The binder covered a patch of β-strands and loops on the type IV secretion protein Rhs from an unclassified Planctomycetota bacterium. Tyrosines, an isoleucine and a proline lay there between a glycine turn and a lysine-bearing loop.

Target sequence, possibly a single domain: MSAGDATTTNQYDKKGNYTGYYKSSGGITNYYDDTGKYTGYAPSSNGRMDYYDKKGRHTGYSYSKPDNTITNFYDSNGKYTGYSSSDSGVTRYYNQKGKYKGYDSER

Starting design, an 89-residue minibinder and the first lead: DEEFSEDKQERINEIAQENYGKKVKLTPDSILKLLKENGVKVSRKQVEKALKYYKKYKKNGGSESLADVLSKLPPLTAPIFLLIRNVAN

Computed backbone of the complex, before any changes:
């Protein structure tokens, strides 16, 4: 792990299929699909991230607990859309009804 | 103003990540030079707008959220703002 480099995290759907990855550094996360094509970005500040698609349109936001174990997600109108739970380098995503959607892994 | 492209949005955000902490002088010329050195052309007016909003955001001491500032910026100008934030001294 090198200082100053973006951290890369792989994403998977609920069946374990690879769906893409993201790189986080400098308060910015850049997202890429499973073919490496850019899909958007999310700037962060004070536990809040705001999500933008590849055309620069705002699509939603999230708030994370200070210990980064729980993040709550909202669409651009402020409607709750789900949450994620992080443990041991794995982040699992659930919709607003608690149905499992997929996971990220730093490995 | 230079025309929006998905590639420019991607590249500016990547440049912002790659140059985090570089501490560039916050002038239009310095920001334009940094972008040009990294293969991205934007207009002076786009950079001037991003700098104007960054200085106001910094002056307000957190009373205006990042989300509020970015909602006021055109799609290519928002990545320039984030670059400025990341190279500010």
């Amino acid at each position: 792990m090198s200082a100053g480099d973006a951290t890369t995290t792989n994403q998977y759907d609920k069946k374990g299929n690879y769906t893409g990855y993201y790189k986080s550094s400098g308060g910015i996360t850049n997202y890429y699909d499973d073919t490496g094509k850019y899909t958007g970005y999310a700037p962060s500040s004070n536990g809040r991230m705001d999500y933008y698609d590849k055309k620069g349109r705002h699509t939603g936001y999230s708030y994370s607990k200070p210990d980064n174990t729980i993040t709550n997600f909202y669409d651009s109108n402020g409607k709750y859309t789900g949450y994620s739970s992080s443990d041991s380098g794995v982040t699992r995503y659930y919709n607003q009804k608690g149905k499992y959607k997929g996971y990220d892994s730093e490995r | 103003d230079e025309e929006f492209s998905e590639d420019k949005q991607e590249r500016i955000n990547e440049i912002a990540q790659e140059n985090y902490g570089k501490k560039v002088k916050l002038t239009p010329d310095s920001i334009l030079k940094l972008l040009k050195e990294n293969g991205v052309k934007v207009s002076r007016k786009q950079v001037e707008k991003a700098l104007k909003y960054y200085k106001k955001y910094k002056k307000n001491g957190g009373s205006e959220s990042l989300a509020d500032v970015l909602s006021k910026l055109p799609p290519l100008t928002a990545p320039i703002f984030l670059l400025i934030r990341n190279v500010a001294n």

None of these binders was made or assayed; all structures and binding effects are predictions.

## Variant 1: E6→Q + E10→A + N86→L

In helix 1, E6 touched target K54 and E10 touched target Y38, while N86 in helix 5 hydrogen-bonded to the backbone of target G26. The variant was far less likely to bind, by the model. It could not be placed reliably, so no contacts explain the loss.

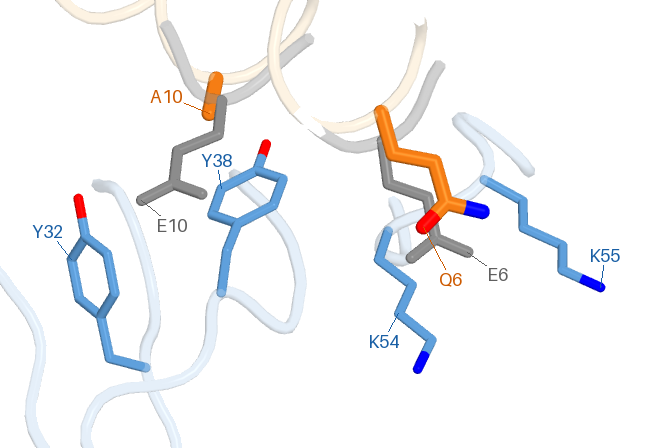
E6→Q + E10→A near target Y32, Y38, K54 and K55, with old side chains gray, new ones orange and target residues blue. Dashes in these pictures mark polar contacts in a single prediction; some don't hold up in repeat predictions, and the text doesn't count them.

## Variant 2: F4→L

F4, in the binder's opening loop, rested against target K55. Predicted affinity was lower. Leucine found no lasting contact, and although binder E2 gained a salt bridge to K55, binder Q9 lost its hydrogen bonds to target D53 and G56. The broad ring may have steadied this end of the interface better than leucine could.

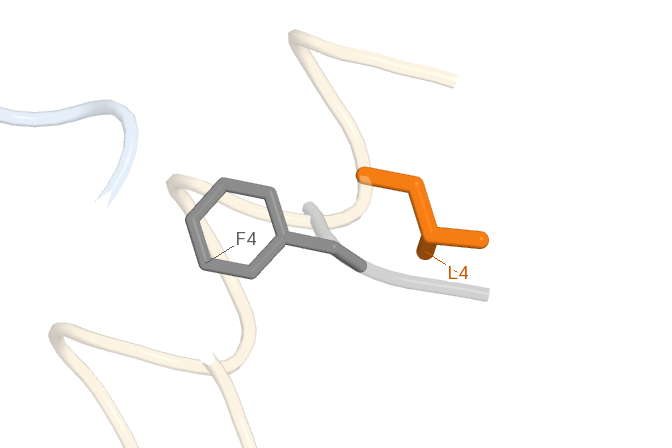
F4→L, with the old binder laid onto the new pose and no target residue near enough to draw.

## Variant 3: L70→A + P79→S + N86→Q

L70 in helix 4 lay against target P43 and Y52. In helix 5, P79 grazed target Y41 and N86 bonded to target G26. The result was a predicted loss. A70 only brushed Y52, S79 still grazed Y41, and Q86 bonded to the target backbone at S25 and G27. Binder Q9 also lost backbone bonds. Reduced packing at position 70 plausibly contributed, though no swap was isolated.

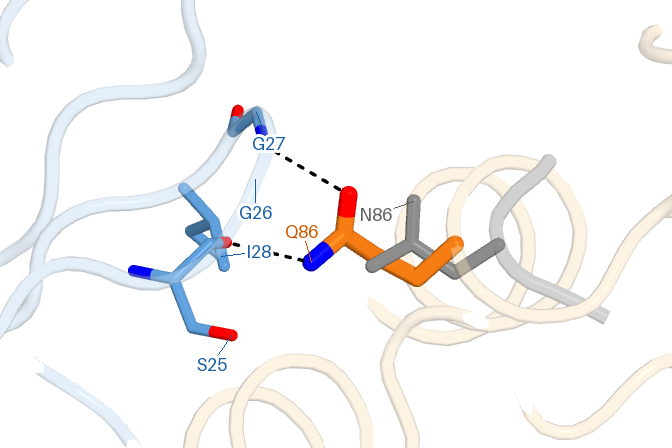
N86→Q beside target S25, G26, G27 and I28.

## Variant 4: Q9→K + E10→D + N13→S

These helix 1 residues all met target Y38, and Q9 and N13 also touched target Y41. Q9 further bonded to the target backbone at D53, K54 and G56. The variant was predicted to bind far more weakly, and its placement was uncertain. A lysine near target K54 and K55 may have been repelled, but either shortened neighbour could also be responsible.

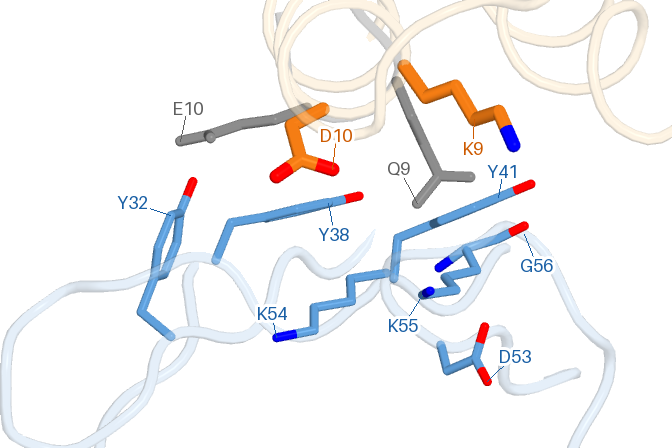
Q9→K + E10→D laid onto the earlier pose, with target Y32, Y38, Y41 and D53 through G56.

## Variant 5: L70→K

The binder's leucine covered target P43 and Y52. Replacing it brought a large predicted loss. Lysine kept Y52 and bonded to the backbone of target G56, but left P43, while binder Q9 lost its own bond to G56. The new polar contact was probably poor compensation for nonpolar packing on the proline.

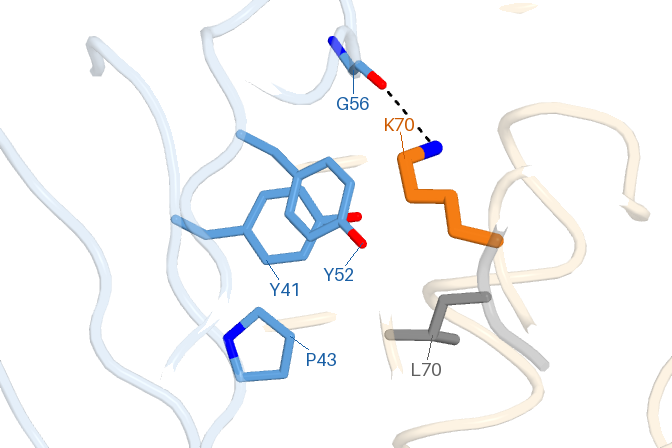
L70→K among target Y41, P43, Y52 and G56.

## Variant 6: Q17→W + A67→P + L82→M

Q17 in helix 1 hydrogen-bonded to target N30 and the backbone of K23 and I28. A67 in helix 4 skimmed target R48 and D50, and L82 in helix 5 sat on target I28, Y41 and P43. Predicted affinity was much lower, and no dependable complex emerged. Tryptophan cannot reproduce glutamine's bonds and proline can distort a helix, so either may have contributed.

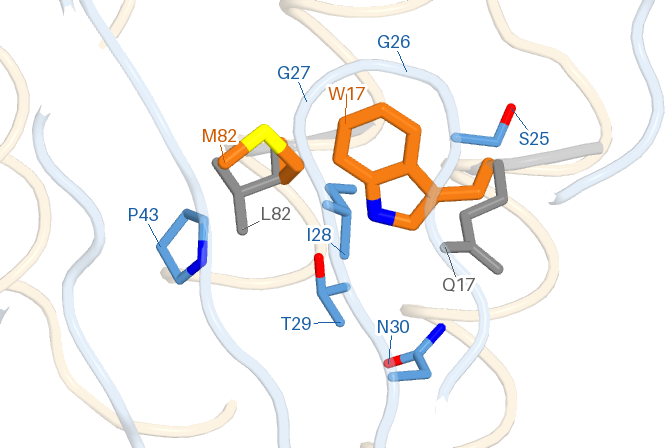
Q17→W + L82→M laid onto the earlier pose, with target S25 through N30 and P43.

## Variant 7: F4→D + E6→R + N86→H

F4 and E6 leaned on target K55 and K54 respectively, and N86 held the glycine turn at target G26. By the model, binding became far less likely. With no trustworthy pose, the lost ring and an arginine beside the target's lysines are only possible causes.

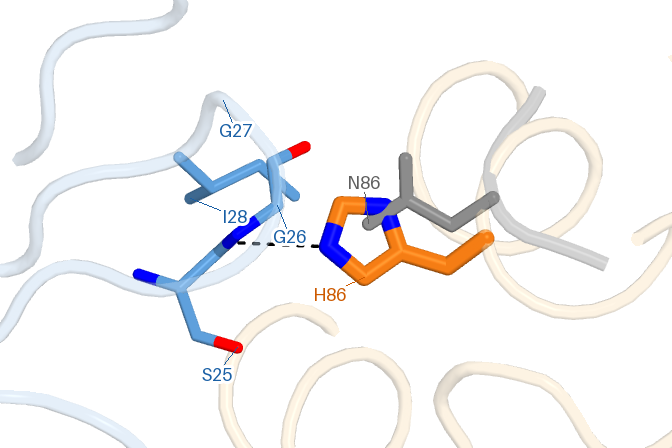
N86→H next to target S25, G26, G27 and I28.

## Variant 8: E6→A + Y20→E + N86→G

E6 contacted target K54, while Y20, in the loop after helix 1, joined N86 on target G26. A large predicted loss followed, and the binder's position was unresolved. Stripping both side chains from the glycine turn may have hurt, as may a flexible glycine in helix 5.

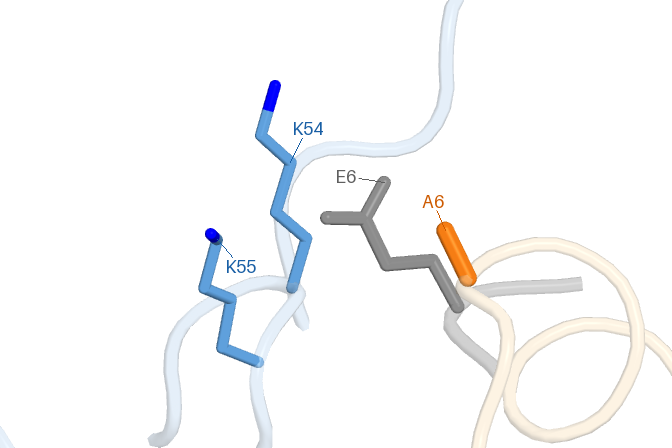
E6→A laid onto the earlier pose, with target K54 and K55.

## Variant 9: E14→L + L70→V + N86→F

E14 in helix 1 hydrogen-bonded to target Y32, L70 covered target P43 and Y52, and N86 bonded to target G26. This variant was predicted to bind much more weakly. It had no convincing placement, though the loss of side-chain hydrogen bonding at positions 14 and 86 is a plausible cost.

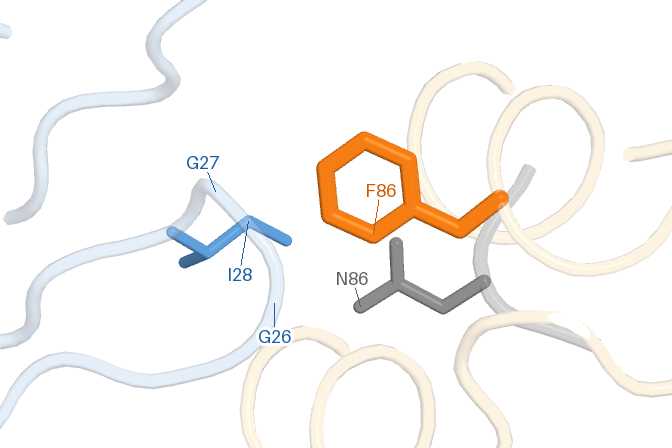
N86→F beside target G26, G27 and I28.

## Variant 10: Q9→I + E10→Q + L82→I

Q9 touched target Y38 and Y41 and bonded to the lysine loop's backbone. E10 met target Y38, and L82 sat on target I28, Y41 and P43. Predicted affinity was higher, and the variant replaced the starting design as the current lead.

I9 gave up the backbone bonds and packed against target Y41 and K55. Q10 and I82 kept their predecessors' partners, and binder Q17 added contacts with target K23 and S25. Nonpolar packing may suit position 9, between a tyrosine ring and a lysine's carbon chain, but the gain belongs to the three swaps together.

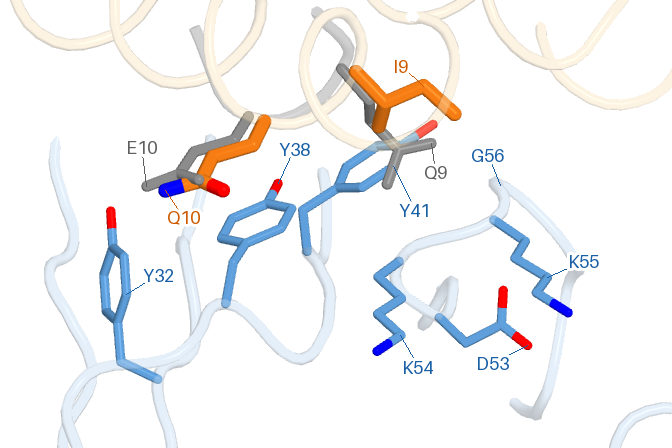
Q9→I + E10→Q with target Y32, Y38, Y41 and D53 through G56.

## Variant 11: E6→W + E14→N + Y20→K

In the current lead, E6 touched target K54 and K55, E14 bonded to target Y32, and Y20 lay on target G26. The model rated the variant far less likely to bind and could not settle on a pose. Removing two acids and adding a lysine may have suited this lysine-bearing surface poorly.

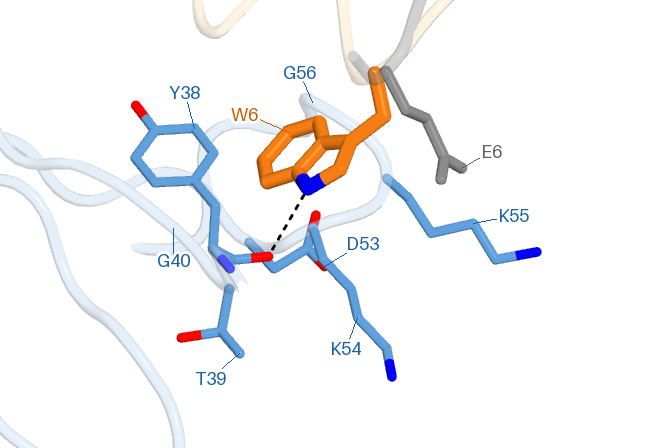
E6→W near target Y38, T39, G40 and D53 through G56.

## Variant 12: E6→P + N13→I + D68→S

E6 lay along target K54 and K55. N13 packed against target I28 and Y41 and hydrogen-bonded with Y38 and N30, the latter through backbone. D68 in helix 4 had no regular partner. The predicted loss was large. I13 kept the packing but lost the bonds, P6 retained only K54, and S68 still had no stable contact. Position 13 may need its amide, although proline could also have disturbed helix 1.

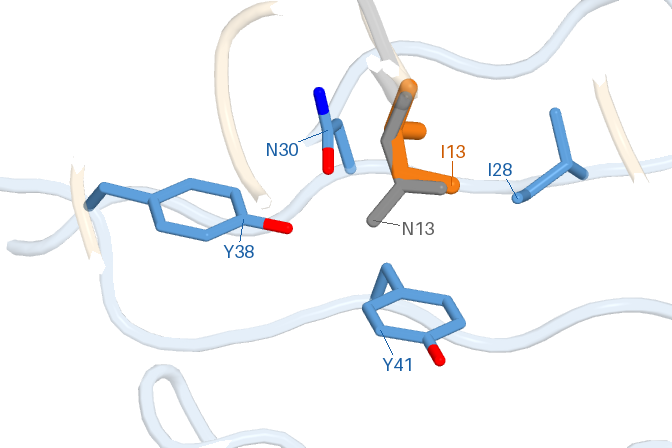
N13→I among target I28, N30, Y38 and Y41.

## Variant 13: N13→D

The binder's asparagine linked target I28, N30, Y38 and Y41. With this swap alone, predicted affinity was far lower, and no reliable pose remained. Aspartate has nearly the same shape but is charged and lacks the amide's hydrogen-bond donor, which suggests that this packed site prefers a neutral amide.

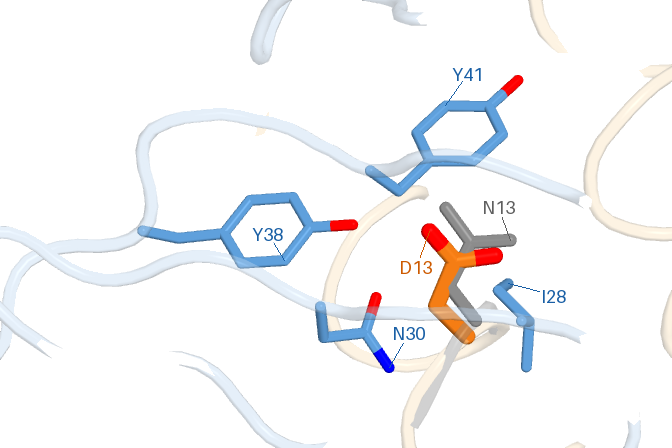
N13→D laid onto the earlier pose, with target I28, N30, Y38 and Y41.

## Variant 14: E14→N + L70→F + R85→S

E14 bonded to target Y32, L70 touched target P43, and R85 in helix 5 bonded to the backbone of target G26 and G27. Much weaker binding was predicted. The arrangement was uncertain, but serine was probably too short to reach the turn, and phenylalanine may have crowded P43.

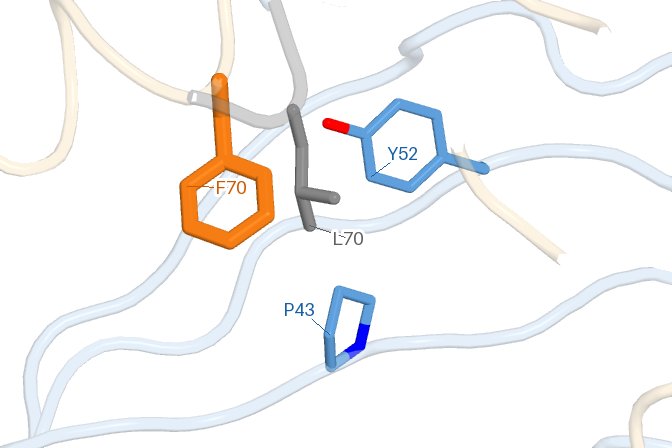
L70→F laid onto the earlier pose, with target P43 and Y52.

## Variant 15: Q17→T + Y20→S + L66→N

Q17 bonded to target K23, S25, I28 and N30, Y20 covered target G26, and L66 in helix 4 touched target S45. The variant was much less likely to bind, by the model, which gave no credible complex. Shorter side chains at 17 and 20 may have fallen short of the turn and its flanking strands.

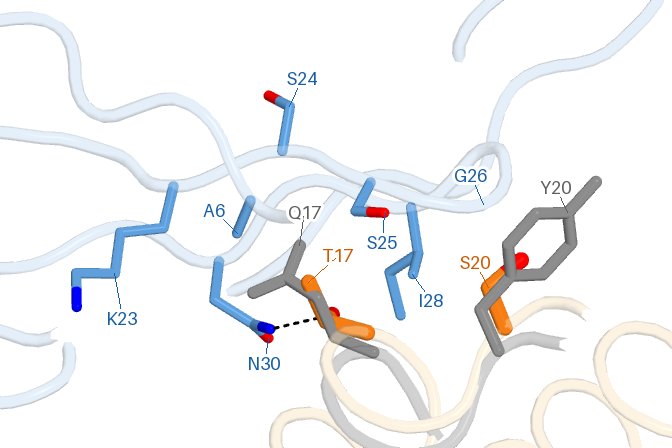
Q17→T + Y20→S with target A6, K23 through G26, I28 and N30.

## Variant 16: I9→M

The binder's isoleucine lay against target Y41 and K55. The swap gave a predicted gain and was carried forward. Methionine kept Y41 and met target K54 and G56 instead of K55. Its longer, flexible side chain probably fitted the space between tyrosine and loop better than branched isoleucine.

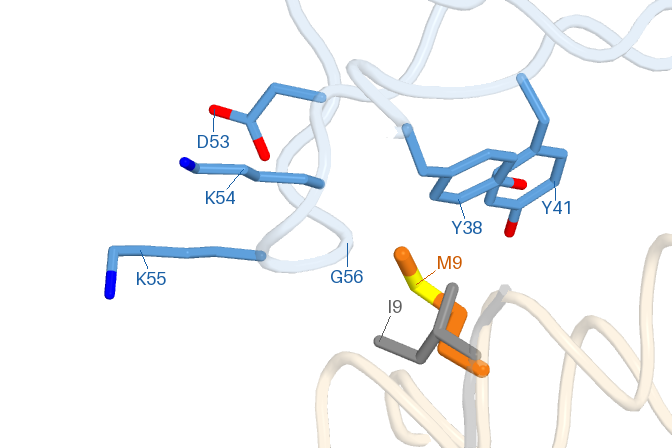
I9→M with target Y38, Y41 and D53 through G56.

## The final design

The best design was variant 16, carrying Q9→M + E10→Q + L82→I relative to the start. It was predicted to bind far more tightly than the starting design, with a confidently modelled interface.

Final sequence: DEEFSEDKMQRINEIAQENYGKKVKLTPDSILKLLKENGVKVSRKQVEKALKYYKKYKKNGGSESLADVLSKLPPLTAPIFILIRNVAN

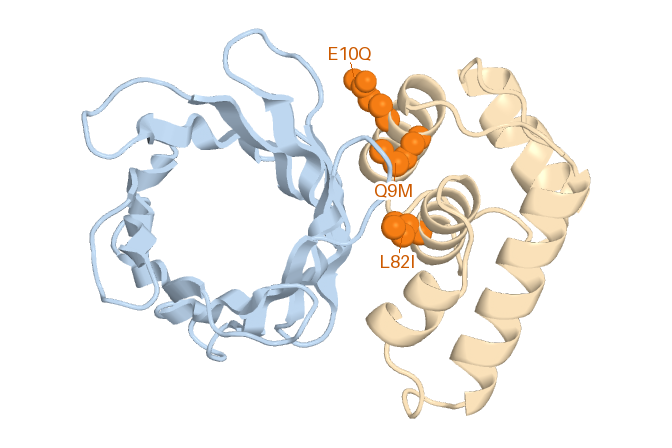
The whole final complex, with the target pale blue, the binder pale orange and side chains that differ from the start as orange spheres.

## What the predictions favor

Helix 1 carried much of the interface. The predictions favor a flexible nonpolar side chain at binder position 9, against target Y41 and the lysine loop, and a neutral amide at 13, beside target Y38. Elsewhere they favor phenylalanine at 4 on target K55 and leucine at 70 on target P43. Single swaps support each of these choices.

Evidence for the rest came from combined swaps and is less certain. It favors keeping binder E6 by the target's lysines, E14 bonded to target Y32, Q17 bonded to the strands, and an aliphatic residue at 82 over target I28, Y41 and P43. Binder Y20, R85 and N86 are worth retaining around the glycine turn, whose exposed backbone offers hydrogen bonds.

The clearest things to avoid are aspartate at 13, lysine at 70 and, less severely, leucine at 4. Helix prolines and shortened side chains around the glycine turn also accompanied large predicted losses, though neither was tried alone.